# Mutations in an antibody Fv directed at a Chromatiaceae DUF3775 domain-containing protein

The Fv covered a largely helical surface of the DUF3775 domain-containing protein from Chromatiaceae. VH lay over a stretch rich in aspartate and glutamate, while VL extended onto neighboring aromatic, aliphatic and basic side chains. All structures and outcomes described here were computed, not measured.

Target sequence: MLHIRLEALCFIIAKAREFQAKEGVVIPESPENPSDDWAMQVLADHGNDYSVREIQDTLAEFNGRQRAELIALMWLGRGDYDIEEWEVAVDDALGDLSVRAAEYLLAHPMVSDYLEEGLIAHGYYCNE

Starting Fv: VH: EVTLKESGPALVKPTQTLTLTCTFSGFSLSTEGVTLGWIRQPPGKALEWLANIHEKGYTSYNPSLKNRLTISKDTSKNQVVLTMTNMDPVDTATYYCARKKGRIFDVWGQGTMVTVSS VL: DIQMTQSPSSLSASVGDRVTITCLASEDIIFLLAWYQQKPGKAPKLLIYAADNLESGVPSRFSGSGSGTDYTLTISSLQPEDFATYYCQQAYRKPWTFGGGTKVEIK

Co-folded model of the target and the binder:
Amino acid sequence: MLHIRLEALCFIIAKAREFQAKEGVVIPESPENPSDDWAMQVLADHGNDYSVREIQDTLAEFNGRQRAELIALMWLGRGDYDIEEWEVAVDDALGDLSVRAAEYLLAHPMVSDYLEEGLIAHGYYCNE
Amino acid sequence: EVTLKESGPALVKPTQTLTLTCTFSGFSLSTEGVTLGWIRQPPGKALEWLANIHEKGYTSYNPSLKNRLTISKDTSKNQVVLTMTNMDPVDTATYYCARKKGRIFDVWGQGTMVTVSS
Amino acid sequence: DIQMTQSPSSLSASVGDRVTITCLASEDIIFLLAWYQQKPGKAPKLLIYAADNLESGVPSRFSGSGSGTDYTLTISSLQPEDFATYYCQQAYRKPWTFGGGTKVEIK
Repeated sequence: MLHIRLEALCFIIAKAREFQAKEGVVIPESPENPSDDWAMQVLADHGNDYSVREIQDTLAEFNGRQRAELIALMWLGRGDYDIEEWEVAVDDALGDLSVRAAEYLLAHPMVSDYLEEGLIAHGYYCNE
Repeated sequence: EVTLKESGPALVKPTQTLTLTCTFSGFSLSTEGVTLGWIRQPPGKALEWLANIHEKGYTSYNPSLKNRLTISKDTSKNQVVLTMTNMDPVDTATYYCARKKGRIFDVWGQGTMVTVSS
Repeated sequence: DIQMTQSPSSLSASVGDRVTITCLASEDIIFLLAWYQQKPGKAPKLLIYAADNLESGVPSRFSGSGSGTDYTLTISSLQPEDFATYYCQQAYRKPWTFGGGTKVEIK
């Protein structure tokens, strides 16, 4: 069960995808070393990007559980956890990682795809 | 005063099944979010994560050993049990039980040495 | 699997020395690294999590740093109780993997 409104999740996914598209970054289908090529450059240079700021502002309104769920959605979509392990994934994301959720999530080049796949695993879909 | 203590055989013959028990005190497996795990270290080699069990019964295993491992719990006895089938001399190691906090292990047992030889 | 390469495998140092231990990950682990201390016959003890956060009760002479693939544990002034083996662990992606350890010995 997700404690984040579907509308907010879909907003975050859309903004992450817009950010990726604006930068013209080629995201490897299966990146062997994603942080060396993409995430390091993006995080260093784009703190004032409108899409990044909109994601940060949205996450600022989330409580710790909601931030942990967002991280767990990415892990679920990435295949780190099965849907039946949802509570384990949320528990693993609570605490210090959830405090740094925006920084952590935006370090992943495929975060929008992972979040979308995680949402689908929960049985939800974003409107186009 | 959280403690964990591993118990089991010190010597196992090849092909036998190893059963290790972790007995803990100072917390309960019924505590929300609690996870316990097993990690081993062969002599002179890196620590290797084996398996975790969550208080709600969810398990996860190192993919390289998944077909040989089973982790279970007995909440009333404050015990977690690891079973590893088809033991081989390369499985000789010190086996540790540990409590998981997030994705790291905050409290460890002292370990138990298991030797696999004829 | 993410490989963790620790260096050096051992070192000798005197009380009061500054000691630096390094841990190299085979891919970016985005600050999700822990350090552990283990003395012979004793349980491993968590020192640092998320690269640079000290676990409660750990002396301030211990510090962690690093980013990307390169991480460092520093002991600013080595004490007699610090002679031990130190391990790093990545917490980025299962399976959880550890460095091979660095043994800190009395010179």

Residues are numbered sequentially along each chain. Binder residues carry the label VH or VL, and unlabeled residues belong to the target.

## Design 1: VH R103K

VH R103, in CDR-H3, rested against W75 and D92 and hydrogen-bonded to Y81, close to the like-charged R78. Lysine here was predicted to impair binding, so the starting Fv remained the running best. It still touched W75 and D92 and no longer approached R78, but lost the bond to Y81. Arginine's hydrogen bonding probably outweighed any repulsion.

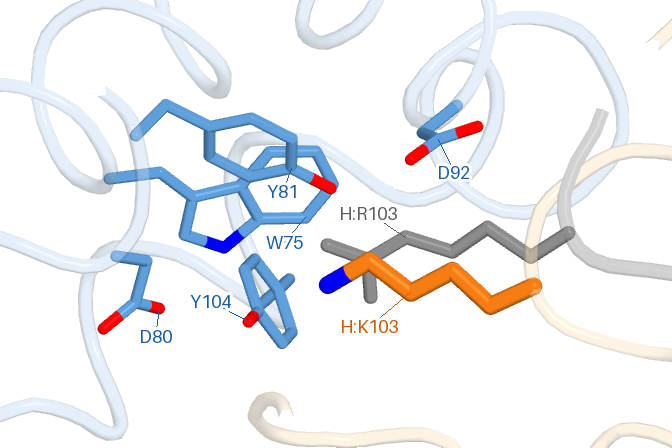
VH R103K, with the old side chain in gray, the new one in orange, and target residues including W75, Y81 and D92 in blue. The close-ups each come from a single predicted structure, whose polar contacts are dashed; the text goes by what most predictions agree on, which may be fewer bonds.

## Design 2: VL F31Y

This mutation added a hydroxyl to VL F31, a CDR-L1 residue lying against L97, R100, E103 and Y104. The design was superior by the score and became the running best. Tyrosine kept steady contact only with R100, so the contacts did not explain the gain.

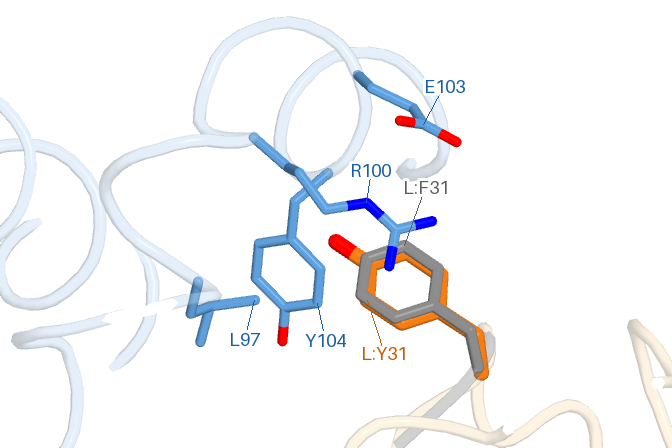
VL F31Y beside L97, R100, E103 and Y104.

## Design 3: VH R103W/VL Y92F

VH R103 had touched W75, Y81 and D92, with a hydrogen bond to Y81, while VL Y92 in CDR-L3 had hydrogen-bonded to R78 and H108. The double mutant was predicted to bind more weakly and was discarded. Tryptophan only grazed D92 and D96, and phenylalanine held R78 but lost H108. The salt bridge from VL K94 to E85 also disappeared. Lost polar contacts at either mutated site could have been responsible.

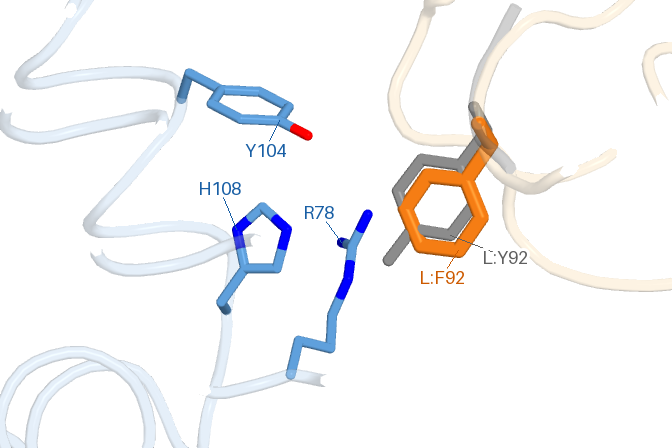
VL Y92F near R78, Y104 and H108, with the old binder superimposed on the new pose.

## Design 4: VL L32M

VL L32, in CDR-L1, sat against L97 and Y104. Methionine was predicted to be harmless but offered no advantage, and the running best was unchanged. It met the same two residues, suggesting that either aliphatic side chain suited this hydrophobic patch. Elsewhere, VL Y92 gained contact with Y104, and VL R93 lost a salt bridge to D80.

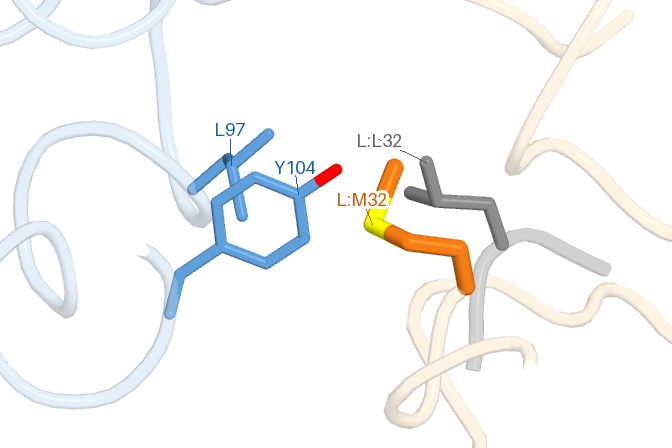
VL L32M beside L97 and Y104.

## Design 5: VL Y31L

Leucine replaced VL Y31, which had leaned on R100. The mutation was predicted to be harmful and was not kept. Leucine found no stable partner on the target, although VL K94 gained contact with Y81. The shorter, branched side chain probably lacked the reach and flat face of a large aromatic ring.

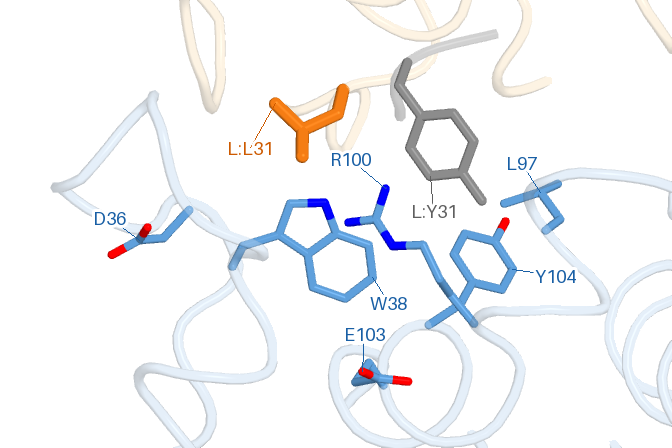
VL Y31L with target residues including L97, R100, E103 and Y104.

## Design 6: VL N53D/VL R93W

VL N53, in CDR-L2, had only brushed D96. VL R93, in CDR-L3, had formed a salt bridge with D80 while lying against the like-charged R78. This design was inferior by the score and was set aside. The new aspartate put a negative charge near D96, and tryptophan touched D80 without pairing with its charge. Repulsion, the lost salt bridge or both may have contributed.

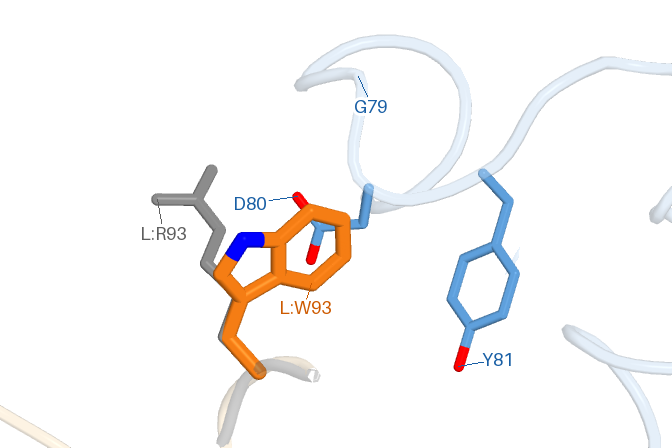
VL R93W near G79, D80 and Y81, with the old binder superimposed on the new pose.

## Design 7: VH Y58F/VL Y31H

Two tyrosines were replaced: VH Y58 in CDR-H2, which covered E84 and V88, and VL Y31, which contacted R100. The Fv was predicted to bind far more weakly, and neither mutation was retained. Phenylalanine preserved both contacts, whereas histidine only skimmed D37 and R100. VH R103 lost its bond to Y81 and its proximity to R78, and VL R93 lost its bridge to D80. Histidine seemed the likelier cause, although this design did not separate the two.

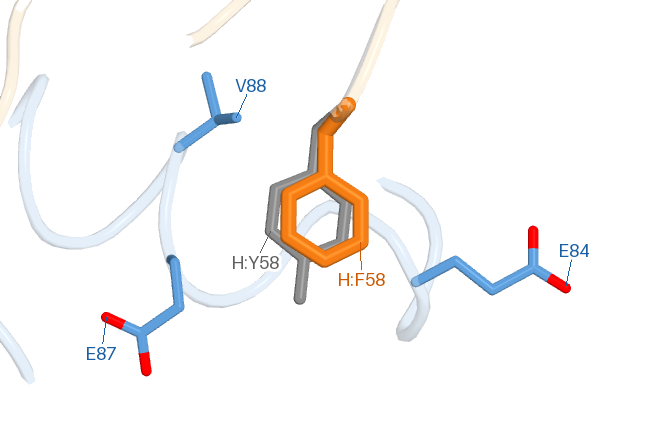
VH Y58F near E84, E87 and V88, with the old binder superimposed on the new pose.

## Design 8: VH Y58V/VL R93Q

VH Y58, resting on E84 and V88, became valine, and VL R93, which contacted R78 and D80, became glutamine. The pair was about level by the score and was not adopted. Valine met E85 and V88, while glutamine scarcely reached R78 or D80. VH R103 gained a salt bridge to D92, and VL Y92 gained contact with Y104. These gains, with less repulsion from R78, may have offset the lost bridge to D80.

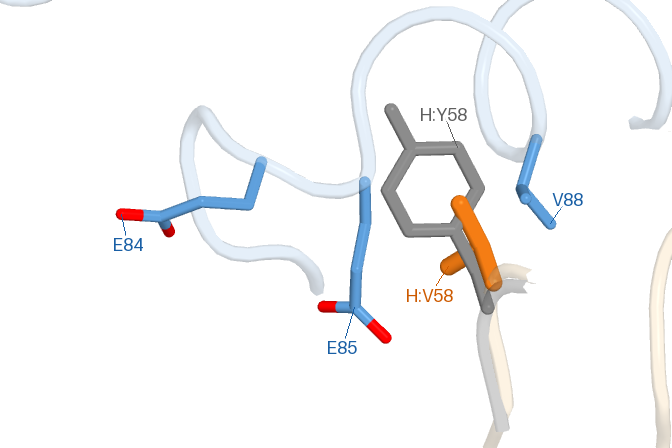
VH Y58V beside E84, E85 and V88.

## Design 9: VL L32M/VL K94R

VL L32 had contacted L97 and Y104, and VL K94 in CDR-L3 had formed a salt bridge with E85. Together the mutations were predicted to improve binding, and both entered the running best. Methionine kept the leucine's partners. Arginine retained the bridge, lay against Y81 and hydrogen-bonded to the D80 backbone. Because VL L32M alone had been neutral, VL K94R probably supplied the gain, perhaps through closer packing against Y81.

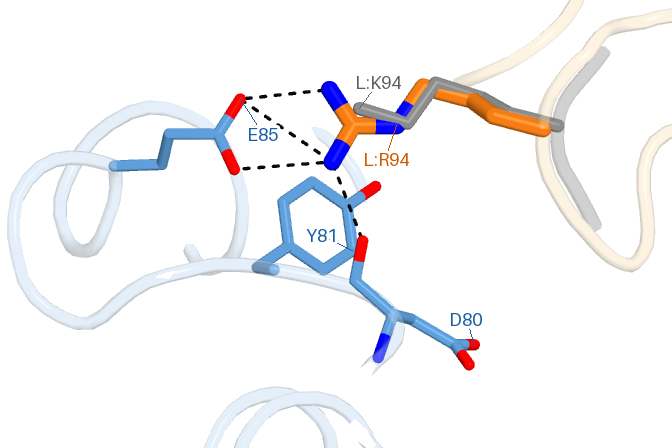
VL K94R beside D80, Y81 and E85.

## Design 10: VH E32D/VL R94K

VH E32, in CDR-H1, had no lasting target contact, whereas VL R94 engaged D80, Y81 and E85. The combination was predicted to impair binding and was dropped. Aspartate sat near the like-charged D91, and lysine made only marginal contact with the arginine's partners. VH K56 lost a salt bridge to E87, while VH R103 gained one to D80. The result fitted a preference for arginine over lysine, but repulsion from D91 could also have mattered.

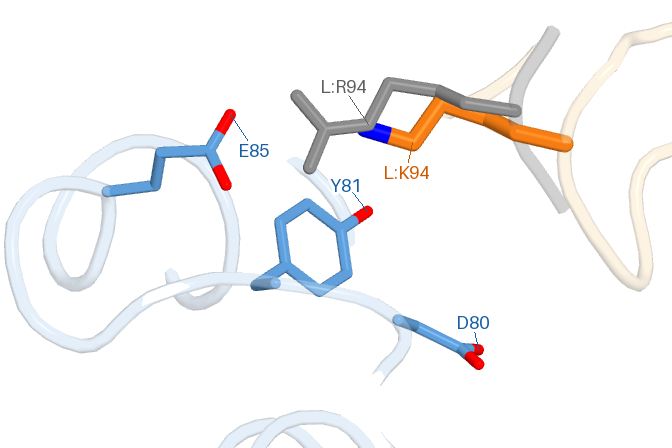
VL R94K beside D80, Y81 and E85.

## Design 11: VL Y31F/VL Y92E

VL Y31 had touched R100, and VL Y92 had rested on R78 with hydrogen bonds to R78 and H108. Predicted to bind more tightly, this design became the running best. The restored phenylalanine again met L97, R100, E103 and Y104. Glutamate formed a salt bridge and a backbone hydrogen bond with R78, lay against Y104, and hydrogen-bonded to Y104 and H108. VH R103 also gained a bridge to D80, and VL A50 a backbone hydrogen bond to R100.

A carboxylate plausibly suited this cluster of positive charge and hydrogen-bond donors. Phenylalanine had earlier ranked below tyrosine at VL position 31, which pointed toward the glutamate, but VL Y92E was never tested alone.

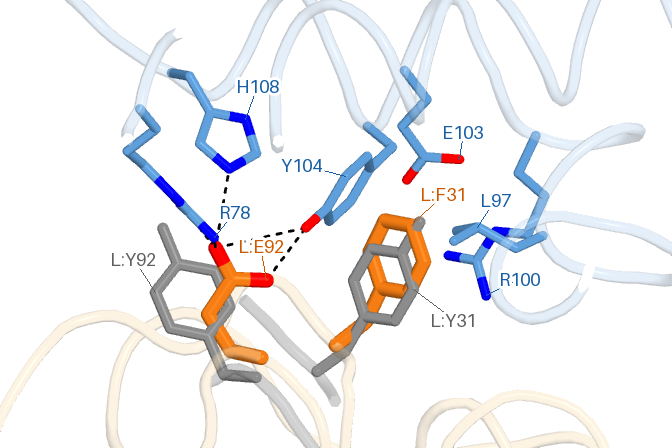
VL Y31F/VL Y92E among R78, L97, R100, E103, Y104 and H108.

## Design 12: VL F31L/VL E92F

VL F31 had spanned L97, R100, E103 and Y104, while VL E92 had bonded to R78, Y104 and H108. Replacing both was predicted to be harmful, and the running best stood. Leucine only grazed R100 and E103. Phenylalanine lay against R78 and kept the backbone bond, but lost the salt bridge and the bonds to Y104 and H108. Both the reduced packing and the broken polar network were plausible causes.

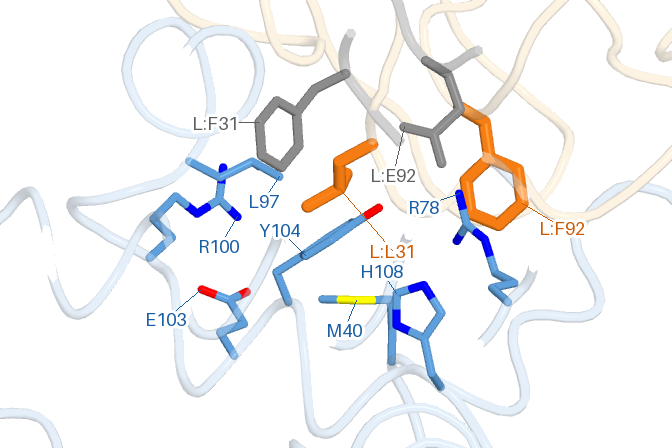
VL F31L/VL E92F with target residues including R78, R100, E103, Y104 and H108.

## Design 13: VL R94M

Methionine replaced VL R94, which had bridged to E85, bonded to the D80 backbone and rested on Y81. Predicted binding was essentially unchanged, and arginine was retained. Only the Y81 contact survived, while VL R93 gained a hydrogen bond to the R78 backbone. Packing against Y81 may therefore have mattered more than charge here.

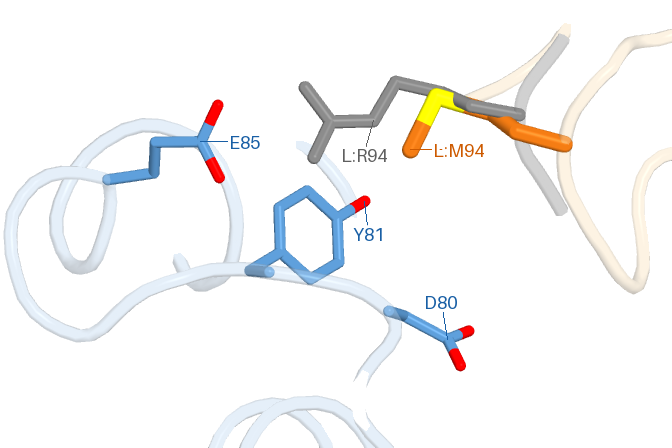
VL R94M beside D80, Y81 and E85.

## Design 14: VH T35I

VH T35, in CDR-H1, made no persistent contact with the target. The isoleucine variant was comparable by the score and was not carried forward. It just reached V88 and D92, probably too lightly to matter.

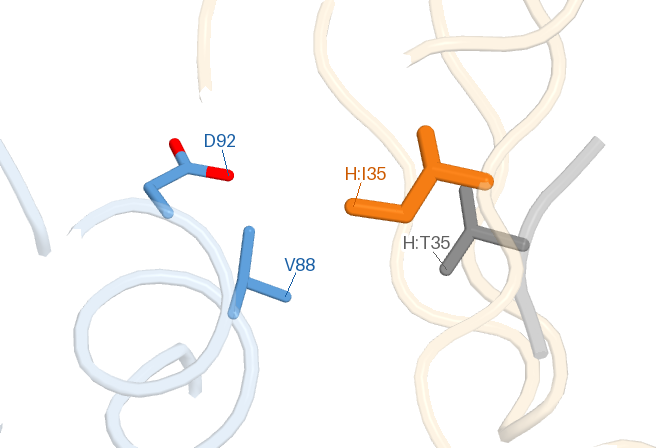
VH T35I near V88 and D92.

## Design 15: VH Y58F

This mutation removed the hydroxyl of VH Y58, which touched V88 in the running best. It was predicted to be harmless, without benefit, and tyrosine was kept. Phenylalanine contacted E84 and V88, so the hydroxyl appeared dispensable. This also implicated VL Y31H in the large loss of design 7, although the backgrounds differed.

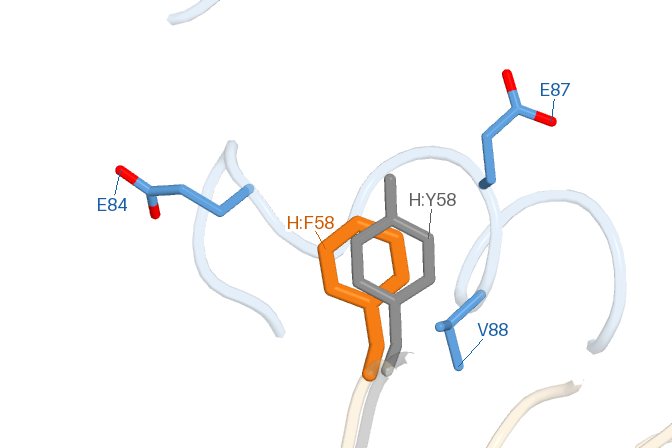
VH Y58F beside E84, E87 and V88.

## VL L32M/VL Y92E/VL K94R and the target's preferences

Design 11 was the best overall. It was far superior to the starting Fv by the score, and its interface was modelled with confidence. Its net mutations were VL L32M/VL Y92E/VL K94R, since VL position 31 had returned to phenylalanine.

Final Fv: VH: EVTLKESGPALVKPTQTLTLTCTFSGFSLSTEGVTLGWIRQPPGKALEWLANIHEKGYTSYNPSLKNRLTISKDTSKNQVVLTMTNMDPVDTATYYCARKKGRIFDVWGQGTMVTVSS VL: DIQMTQSPSSLSASVGDRVTITCLASEDIIFMLAWYQQKPGKAPKLLIYAADNLESGVPSRFSGSGSGTDYTLTISSLQPEDFATYYCQQAERRPWTFGGGTKVEIK

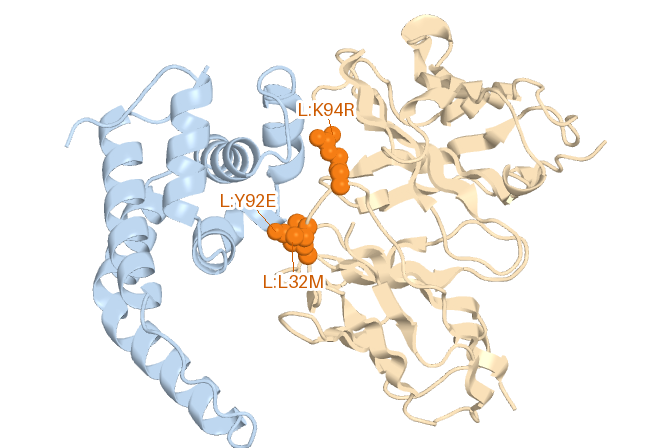
The final complex, with the target in pale blue, the binder in pale orange, and side chains that differ from the start as orange spheres.

On the acidic stretch, the predictions favored arginine at VH position 103, where it touched W75, hydrogen-bonded to Y81 and paired with D80 and D92. VH K100 bridged to D92, and VH H54 engaged V88 and D91, though neither was varied. At VL position 94, the preference was for a long side chain able to lie against Y81, either arginine or methionine.

On the neighboring patch, the predictions favored phenylalanine or tyrosine at VL position 31 against R100, and leucine or methionine at VL position 32 against L97 and Y104. The best combination paired VL F31 with glutamate at VL position 92, facing R78, Y104 and H108. VL I30, VL Y49, VL A50 and VL D52 added contacts whose importance went untested, while VH positions 35 and 58 appeared tolerant.

The predictions argued against lysine at VH position 103 and leucine at VL position 31. Less certainly, because the evidence came from paired mutations, they disfavored histidine at VL position 31, phenylalanine at VL position 92, tryptophan in place of VH R103 or VL R93, and new carboxylates close to D91 or D96.